# Editing a minibinder against an OmpA-like domain

The target is an OmpA-like domain-containing protein from Betaproteobacteria.

Target sequence: MQLGPHPTRRLCLHTGAALGLLTLGACAGGPAGQPGGSAAPAAARTTGNPAANPGGAGNASAAKPPSLSVERDWLRAWFEGTPVVIEQRGDGPLSVQVPLAFSFEPRRATVKPALAAVLDKLAQSLRRTRAVLPLMSAPADPGGSPALAVQRATAVRAHLLSRGVPIAQLGPPAAAAGDSVQLRAELDPA

Starting binder: QPPPSLKLTPEDYALLREIKRKIKAKGNDPSEEREFVREYYRKYQGSDDEYLFERFYFIVLFL

The two are predicted to dock like this:
Amino acid sequence: MQLGPHPTRRLCLHTGAALGLLTLGACAGGPAGQPGGSAAPAAARTTGNPAANPGGAGNASAAKPPSLSVERDWLRAWFEGTPVVIEQRGDGPLSVQVPLAFSFEPRRATVKPALAAVLDKLAQSLRRTRAVLPLMSAPADPGGSPALAVQRATAVRAHLLSRGVPIAQLGPPAAAAGDSVQLRAELDPA
Amino acid sequence: QPPPSLKLTPEDYALLREIKRKIKAKGNDPSEEREFVREYYRKYQGSDDEYLFERFYFIVLFL
């Protein structure tokens, strides 16, 4: 029998509801859905069209250079509530750590879905910013061979390549001490 | 754009852990896990929002 998903919805809608209405004048009276862009704007392909979008896409070229702090916040939002650690020193390198237990099965170098999700989002950030990733390291199992660690780091690098990160942005794979996959992104000095 | 922050209750996490346990018991591969979570998301959250679903799915991956 159908459960009546509606009642359950009320319990779980904390995130959407607060947002939508409230652009009220803001919310623009339109449906709060994902209007991003208010009504049926003529620019369905919307080159930066929501009325709230300042200046449109053309003006983005006057925007500041790529920023790892923006990427940090974006990645943190995706992985909030998970054990993924995302840190940055000042405006410097961006560090991402994923615990071994969510990265690989014992004695395996196949990237698990949880690690794949982190790498997929990191790949988007790397392509967007053109940052380099000089550190890609993975651990072995406790008491395991350093060869497994390198195989795992190689699999991480291969995953990023498969998601379209240019090879020029990627450093060599390396073994890590400890119990997490470690990735560090840096902007090239320009 | 970052996804919105989720505010999940302890009861929500308990339900998600149970779902994860059922998925593990079935031995499904990763693509089947994603679709199972999508069916749950659509049924109990009443939404087809892919962006929010993906955010939800990431929580499940780490349970």
């Amino acid at each position: 029998m159908q459960l009546g998903p509606h009642p359950t919805r009320r319990l779980c809608l904390h995130t959407g509801a607060a947002l939508g209405l409230l652009t009220l004048g803001a919310c623009a009276g339109g449906p709060a859905g994902q209007p991003g862009g208010s009504a049926a704007p003529a620019a369905a392909r919307t080159t930066g069209n929501p009325a709230a979008n300042p200046g449109g896409a053309g003006n983005a070229s006057a925007a500041k250079p790529p920023s790892l702090s923006v990427e940090r916040d974006w990645l943190r939002a995706w992985f909030e509530g998970t054990p993924v650690v995302i840190e940055q020193r000042g405006d410097g390198p961006l560090s991402v750590q994923v615990p071994l237990a969510f990265s690989f099965e014992p004695r395996r170098a196949t990237v698990k879905p949880a690690l794949a999700a982190v790498l997929d989002k990191l790949a988007q950030s790397l392509r967007r910013t053109r940052a380099v990733l000089p550190l890609m390291s993975a651990p072995a199992d406790p008491g395991g061979s350093p060869a497994l660690a390198v195989q795992r780091a190689t699999a991480v690098r291969a995953h990023l390549l498969s998601r379209g990160v240019p090879i020029a942005q990627l450093g060599p794979p390396a073994a890590a001490a400890g119990d997490s996959v470690q990735l560090r992104a840096e902007l090239d000095p320009a | 754009q970052p996804p919105p922050s989720l505010k999940l209750t302890p009861e929500d996490y308990a339900l998600l852990r149970e779902i994860k346990r059922k998925i593990k018991a079935k031995g499904n591969d990763p693509s089947e896990e994603r679709e199972f979570v999508r069916e749950y998301y659509r049924k109990y959250q009443g939404s087809d929002d892919e962006y929010l679903f993906e955010r939800f799915y990431f929580i499940v991956l780490f349970l």

Every structure and change in binding described here is a computed prediction, with nothing measured.

## p.Lys43Trp/p.Tyr44Ile

Problem: In the binder's second helix, Lys43 has no lasting target contact, while Tyr44 makes a backbone hydrogen bond to target Arg9. What do two hydrophobic replacements do?

Solution: Predicted affinity is about the same, so the starting design remains the current lead. The binder shifts and neither new residue holds a contact, suggesting that the hydrogen bond is dispensable.

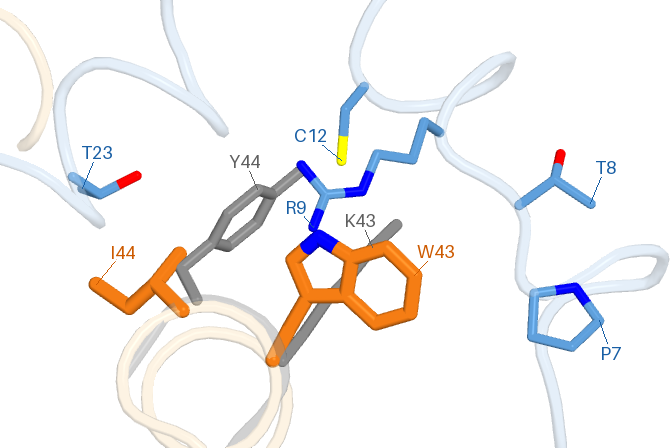
Edits p.Lys43Trp/p.Tyr44Ile near target Thr8, Arg9 and Cys12, with old side chains gray, new ones orange and target residues blue. The close-ups each come from a single predicted structure, whose polar contacts are dashed; the text follows the consensus of the predictions, so the two can differ.

## p.Pro3Phe/p.Lys7Leu

Problem: In the binder's opening loop, Pro3 rests on target Ala77 and Trp78, while Lys7 is free. How do phenylalanine and leucine compare?

Solution: The variant is level by the score and is set aside. Phe3 lies against target Asp73, Trp74 and Ala77, Leu7 stays free, and binder Pro2 loses target Trp74. Gains and losses may cancel.

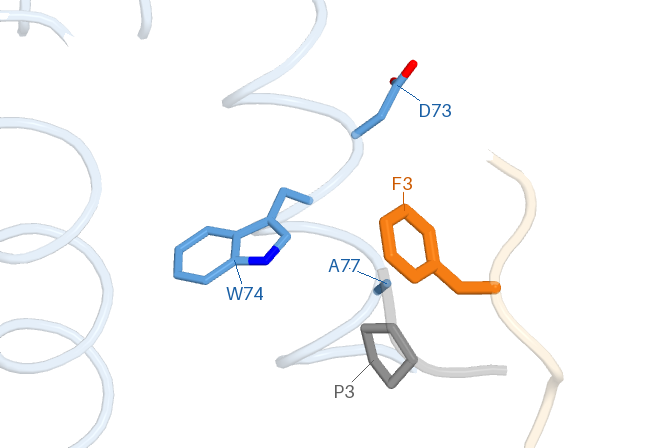
Edit p.Pro3Phe with target Asp73, Trp74 and Ala77.

## p.Arg55Lys/p.Ile59Leu

Problem: In the binder's third helix, Arg55 leans on target Trp78 and Glu80, forms a salt bridge with Glu80, and hydrogen-bonds to the Ala77 and Glu80 backbones. Binder Ile59 covers target Gly81. Do conservative swaps matter here?

Solution: Predicted affinity is higher, and this variant becomes the current lead. Lys55 keeps the salt bridge, the Ala77 bond and the Trp78 contact, and Leu59 still covers Gly81. Binder Phe62 now reaches target Val118, so the helix may sit more snugly, though neither edit can be credited alone.

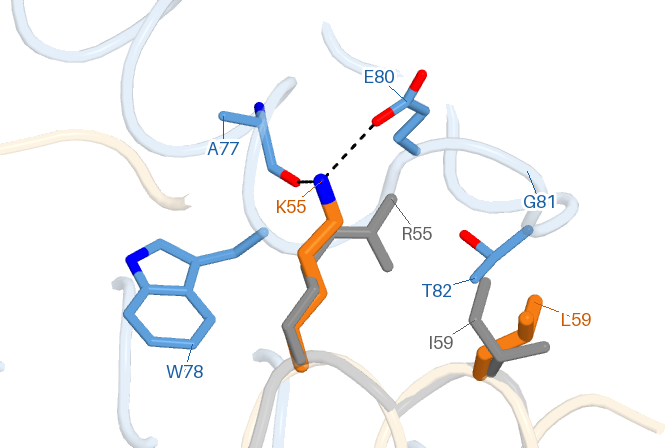
Edits p.Arg55Lys/p.Ile59Leu with target Ala77, Trp78, Glu80 and Gly81.

## p.Pro3Ala/p.Lys43Asn

Problem: Binder Pro3 sits against target Ala77 and Trp78, and binder Lys43 has no regular partner. What happens with alanine and asparagine?

Solution: This is a poorer predicted binder. It docks differently, with Ala3 just grazing target Pro50 and Asn43 unengaged. Position 43 tolerates another replacement, so lost packing at position 3 is the likelier cause.

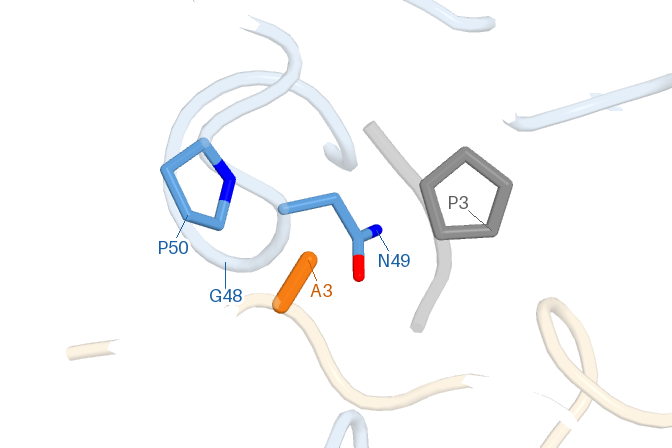
Edit p.Pro3Ala with target Gly48, Asn49 and Pro50.

## p.Lys43Tyr/p.Glu50Pro

Problem: Binder Lys43 and Glu50, in the second and third helices, both lack stable target contacts. Do tyrosine and proline change anything?

Solution: Predicted affinity holds roughly steady, and the current lead stays. Tyr43 only brushes target Leu13. Binder Pro50 makes no lasting contact and is perhaps tolerated because proline suits the start of a helix.

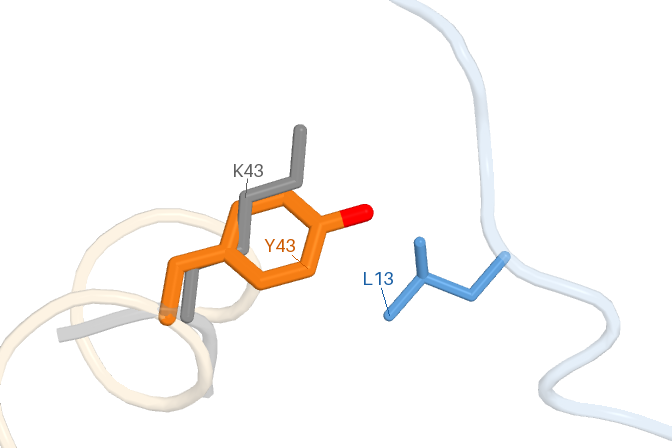
Edit p.Lys43Tyr beside target Leu13.

## p.Pro3Ser/p.Phe62Gln

Problem: Binder Pro3 meets target Ala77 and Trp78. In the binder's third helix, Phe62 nestles among target Phe79, Thr82, Pro83, Val84, Val98, Phe102, Ala114 and Val118. How do polar replacements fare?

Solution: Predicted affinity is far lower, and the binder cannot be placed reliably. Glutamine is probably a poor match for this largely hydrophobic pocket, although the serine may add to the loss.

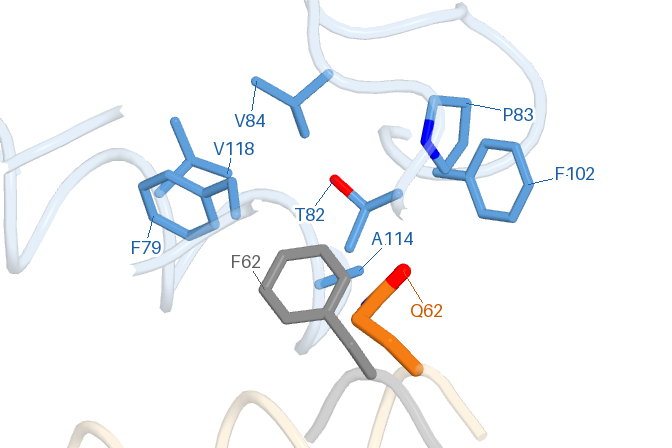
Edit p.Phe62Gln among target Phe79, Val84, Phe102 and Val118.

## p.Leu15Met/p.Tyr41Lys

Problem: Leu15, in the binder's first helix, touches target Leu11, while Tyr41 in the second has no steady partner. What follows from methionine and lysine?

Solution: The variant is inferior by the score. Neither new residue engages the target, and binder Pro30 and Phe62 lose target Pro113 and Phe79, respectively. The edits may disturb how the binder's helices sit together.

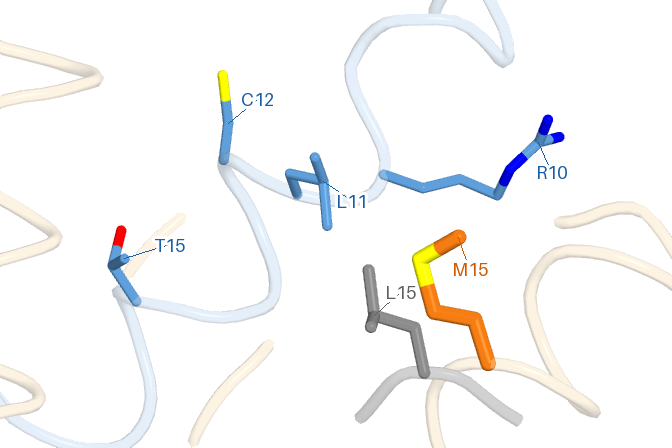
Edit p.Leu15Met near target Arg10, Leu11 and Cys12.

## p.Leu59Glu/p.Phe62Pro

Problem: Binder Leu59 covers target Gly81, and binder Phe62 fills the hydrophobic pocket. What is the effect of glutamate and proline?

Solution: The result is a much poorer predicted binder with no dependable docking position. Proline cannot fill the same space and tends to distort helices, while glutamate is costly to bury. Either could account for the drop.

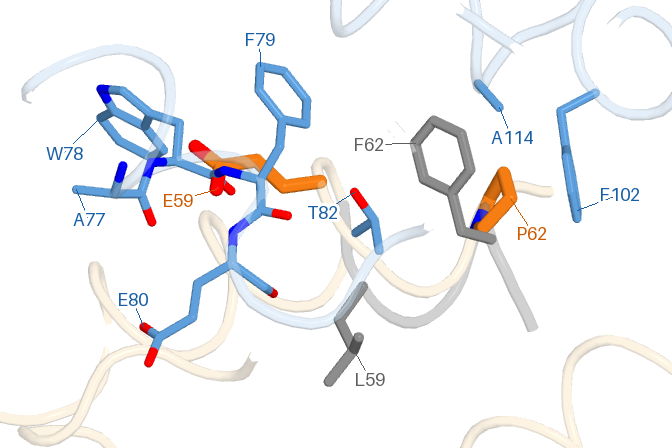
Edits p.Leu59Glu/p.Phe62Pro overlaid on the current lead's pose, near target Phe79, Glu80, Thr82 and Phe102.

## p.Leu16Glu/p.Tyr51Arg

Problem: Leu16, in the binder's first helix, makes no lasting target contact, while Tyr51 in the third lies against target Trp78. How do charged side chains do here?

Solution: Predicted affinity is much lower, and the complex has no trustworthy arrangement. Arginine may replace the aromatic contact poorly, or glutamate may destabilize the binder's own fold.

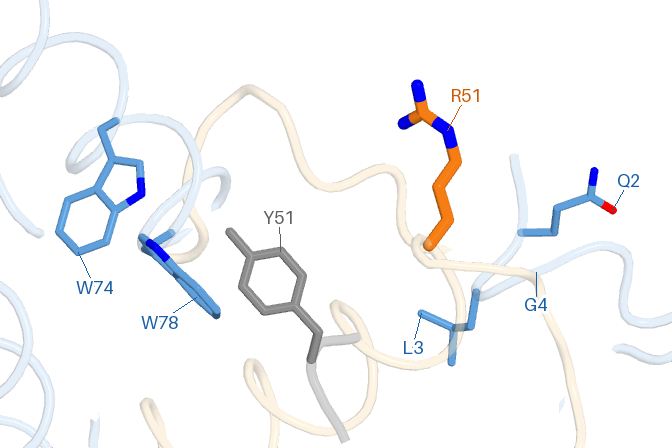
Edit p.Tyr51Arg overlaid on the current lead's pose, near target Trp74 and Trp78.

## p.Lys7Glu/p.Glu32Leu

Problem: Neither Lys7 in the binder's opening loop nor Glu32 in its second helix holds the target. Does reversing one charge and removing the other matter?

Solution: The two designs are comparable by the score, so the edits are dropped. Glu7 skims target Arg10 and Leu32 stays free. Binder Phe62 loses target Phe79, apparently at little cost.

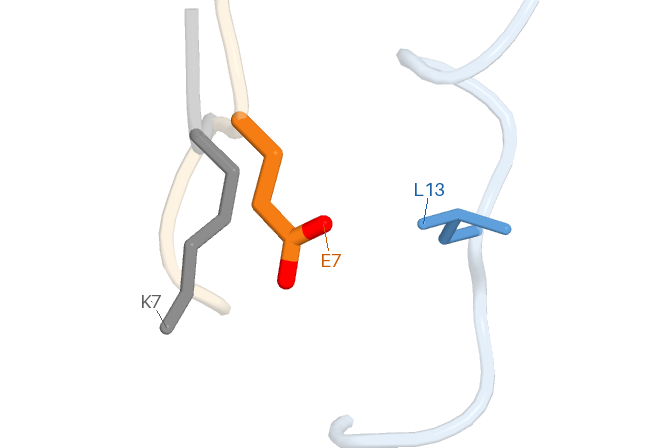
Edit p.Lys7Glu with target Leu13.

## p.Leu16Gln/p.Leu59Ala

Problem: Binder Leu16 has no steady target partner, whereas Leu59 lies over target Gly81. What do glutamine and alanine bring?

Solution: This variant is far inferior by the score. It binds in a different modelled orientation, with Ala59 scarcely reaching target Thr82 and Gln16 unengaged. Alanine may be too small to cover the glycine, but both polar replacements of Leu16 accompany large losses, hinting at a structural role.

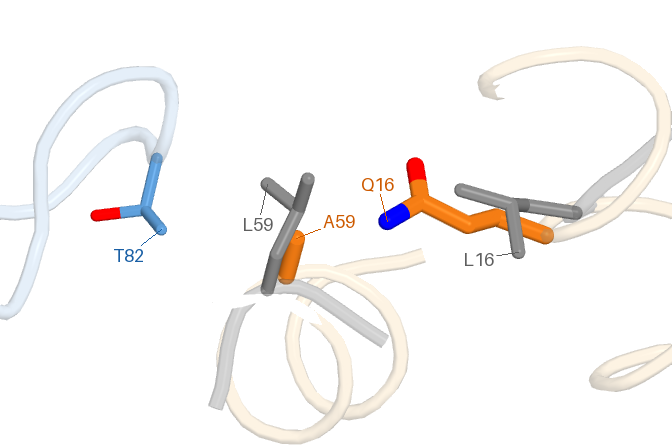
Edits p.Leu16Gln/p.Leu59Ala with target Thr82.

## p.Glu39Gly/p.Tyr44Arg

Problem: In the current lead's second helix, Glu39 is free and Tyr44 touches target Leu11. How do glycine and arginine compare?

Solution: Predicted affinity is essentially unchanged, and the current lead is kept. Neither new residue holds the target, again suggesting that Tyr44 contributes little.

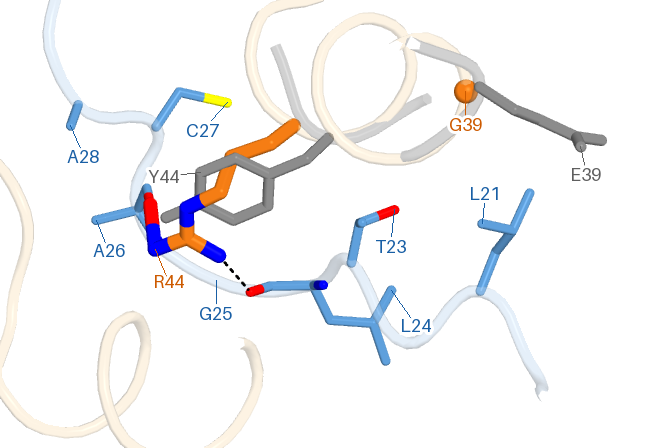
Edits p.Glu39Gly/p.Tyr44Arg near target Leu21, Thr23 and Leu24.

## p.Asn28Leu/p.Phe36Ile

Problem: Binder Asn28, in the loop between the first two helices, and Phe36, in the second, have no stable target contacts. What do leucine and isoleucine do?

Solution: The variant is a better predicted binder and becomes the current lead. Its position shifts, yet neither new residue steadily touches the target, so their contacts do not explain the gain.

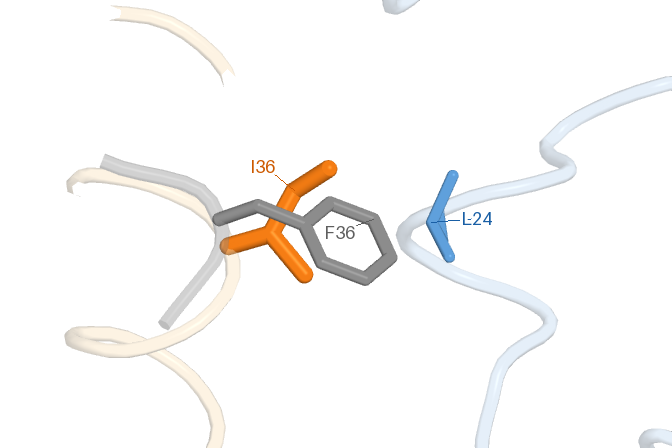
Edit p.Phe36Ile with target Leu24.

## p.Pro2Ile/p.Tyr51Asp

Problem: Pro2, in the binder's opening loop, rests on target Trp74, and binder Tyr51 on target Trp78. How do isoleucine and aspartate suit these tryptophans?

Solution: Predicted affinity is lower. Ile2 only grazes target Asp73, Trp74 and Ala77, although binder Gln1 gains a backbone hydrogen bond to Trp74. Asp51 still meets Trp78, but a small charged group probably packs less well than a ring. Both edits may contribute.

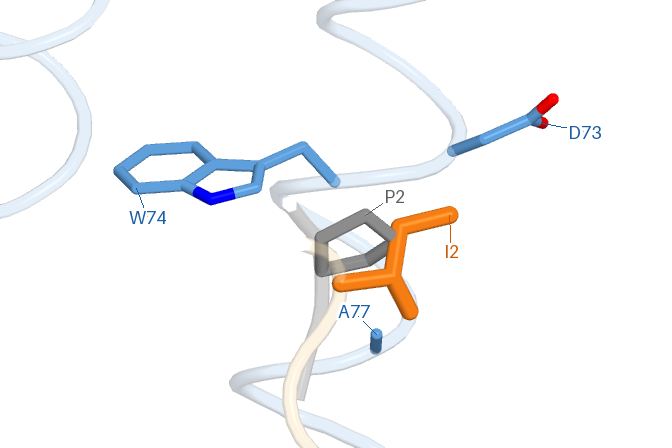
Edit p.Pro2Ile with target Asp73, Trp74 and Ala77.

## p.Tyr51Asp/p.Phe58Asn

Problem: Along the binder's third helix, Tyr51 touches target Trp78, and Phe58 spans target Trp78, Phe79, Ala117 and Lys121. What if both become small and polar?

Solution: The variant is inferior by the score. Asp51 keeps its contact, while Asn58 hydrogen-bonds to the Trp78 backbone and touches Phe79 but misses Ala117 and Lys121. The new bond seemingly cannot repay the lost aromatic packing.

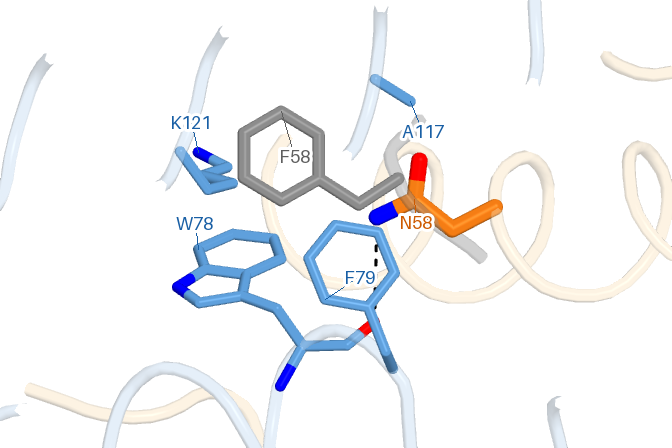
Edit p.Phe58Asn with target Trp78, Phe79, Ala117 and Lys121.

## p.Ser5Asp/p.Phe62Tyr

Problem: Ser5, in the binder's opening loop, hydrogen-bonds to target Glu80, and binder Phe62 occupies the pocket around target Val84, Phe102 and Val118. What do an added charge and hydroxyl change?

Solution: Predicted affinity is far lower, with no reliable placement of the binder. The pocket may not accommodate tyrosine's hydroxyl, and Asp5 may repel Glu80. The variant cannot separate these effects.

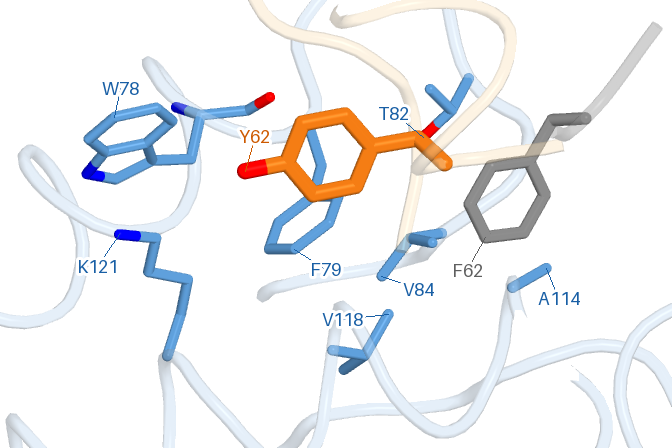
Edit p.Phe62Tyr overlaid on the current lead's pose, among target Phe79, Val84, Ala114 and Val118.

## p.Pro3Glu/p.Ser31Asp

Problem: Binder Pro3 lies on target Ala77 and Trp78, while Ser31 in the binder's second helix is free. How do two acidic residues fare?

Solution: They make a poorer predicted binder. Neither holds the target, and binder Pro2 and Ser5 let go of target Trp74 and Glu80, respectively. A hydrophobic residue at position 3 probably helps seat the loop.

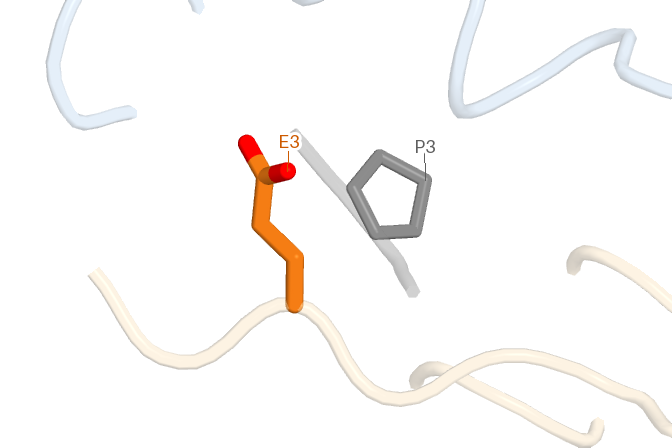
Edit p.Pro3Glu, with no target residue near enough to draw.

## The final design: p.Asn28Leu/p.Phe36Ile/p.Arg55Lys/p.Ile59Leu

Best sequence: QPPPSLKLTPEDYALLREIKRKIKAKGLDPSEEREIVREYYRKYQGSDDEYLFEKFYFLVLFL

With these two pairs of edits carried forward, predicted affinity is far higher than at the start, and the interface is modelled with confidence.

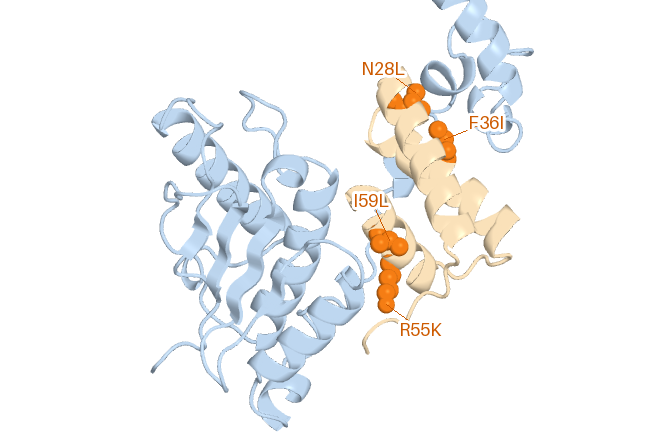
The final complex, with the target pale blue, the binder pale orange and the changed side chains as orange spheres.

## What this target wants

The predictions favor an interface built on the binder's third helix. Phe62 fills the hydrophobic pocket, while aromatic Tyr51 and Phe58 lie against target Trp78. Binder Glu54 and Lys55 add salt bridges to target Lys121 and Glu80, respectively. Aliphatic Leu59 covers target Gly81, and binder Leu61 meets target Pro113 and Ala114, though positions 54 and 61 are untested.

In the binder's opening loop, the models favor Pro2, a hydrophobic ring at position 3 and a hydrogen-bonding Ser5. Away from the interface, they favor keeping Leu16 and pairing Leu28 with Ile36, while positions 7, 43 and 44 look permissive.

Because the edits come in pairs, each single-position preference is an inference. Still, the predictions argue against polar groups or proline at binder position 62, small or charged residues at 3 and 59, and loss of the rings at 51 and 58.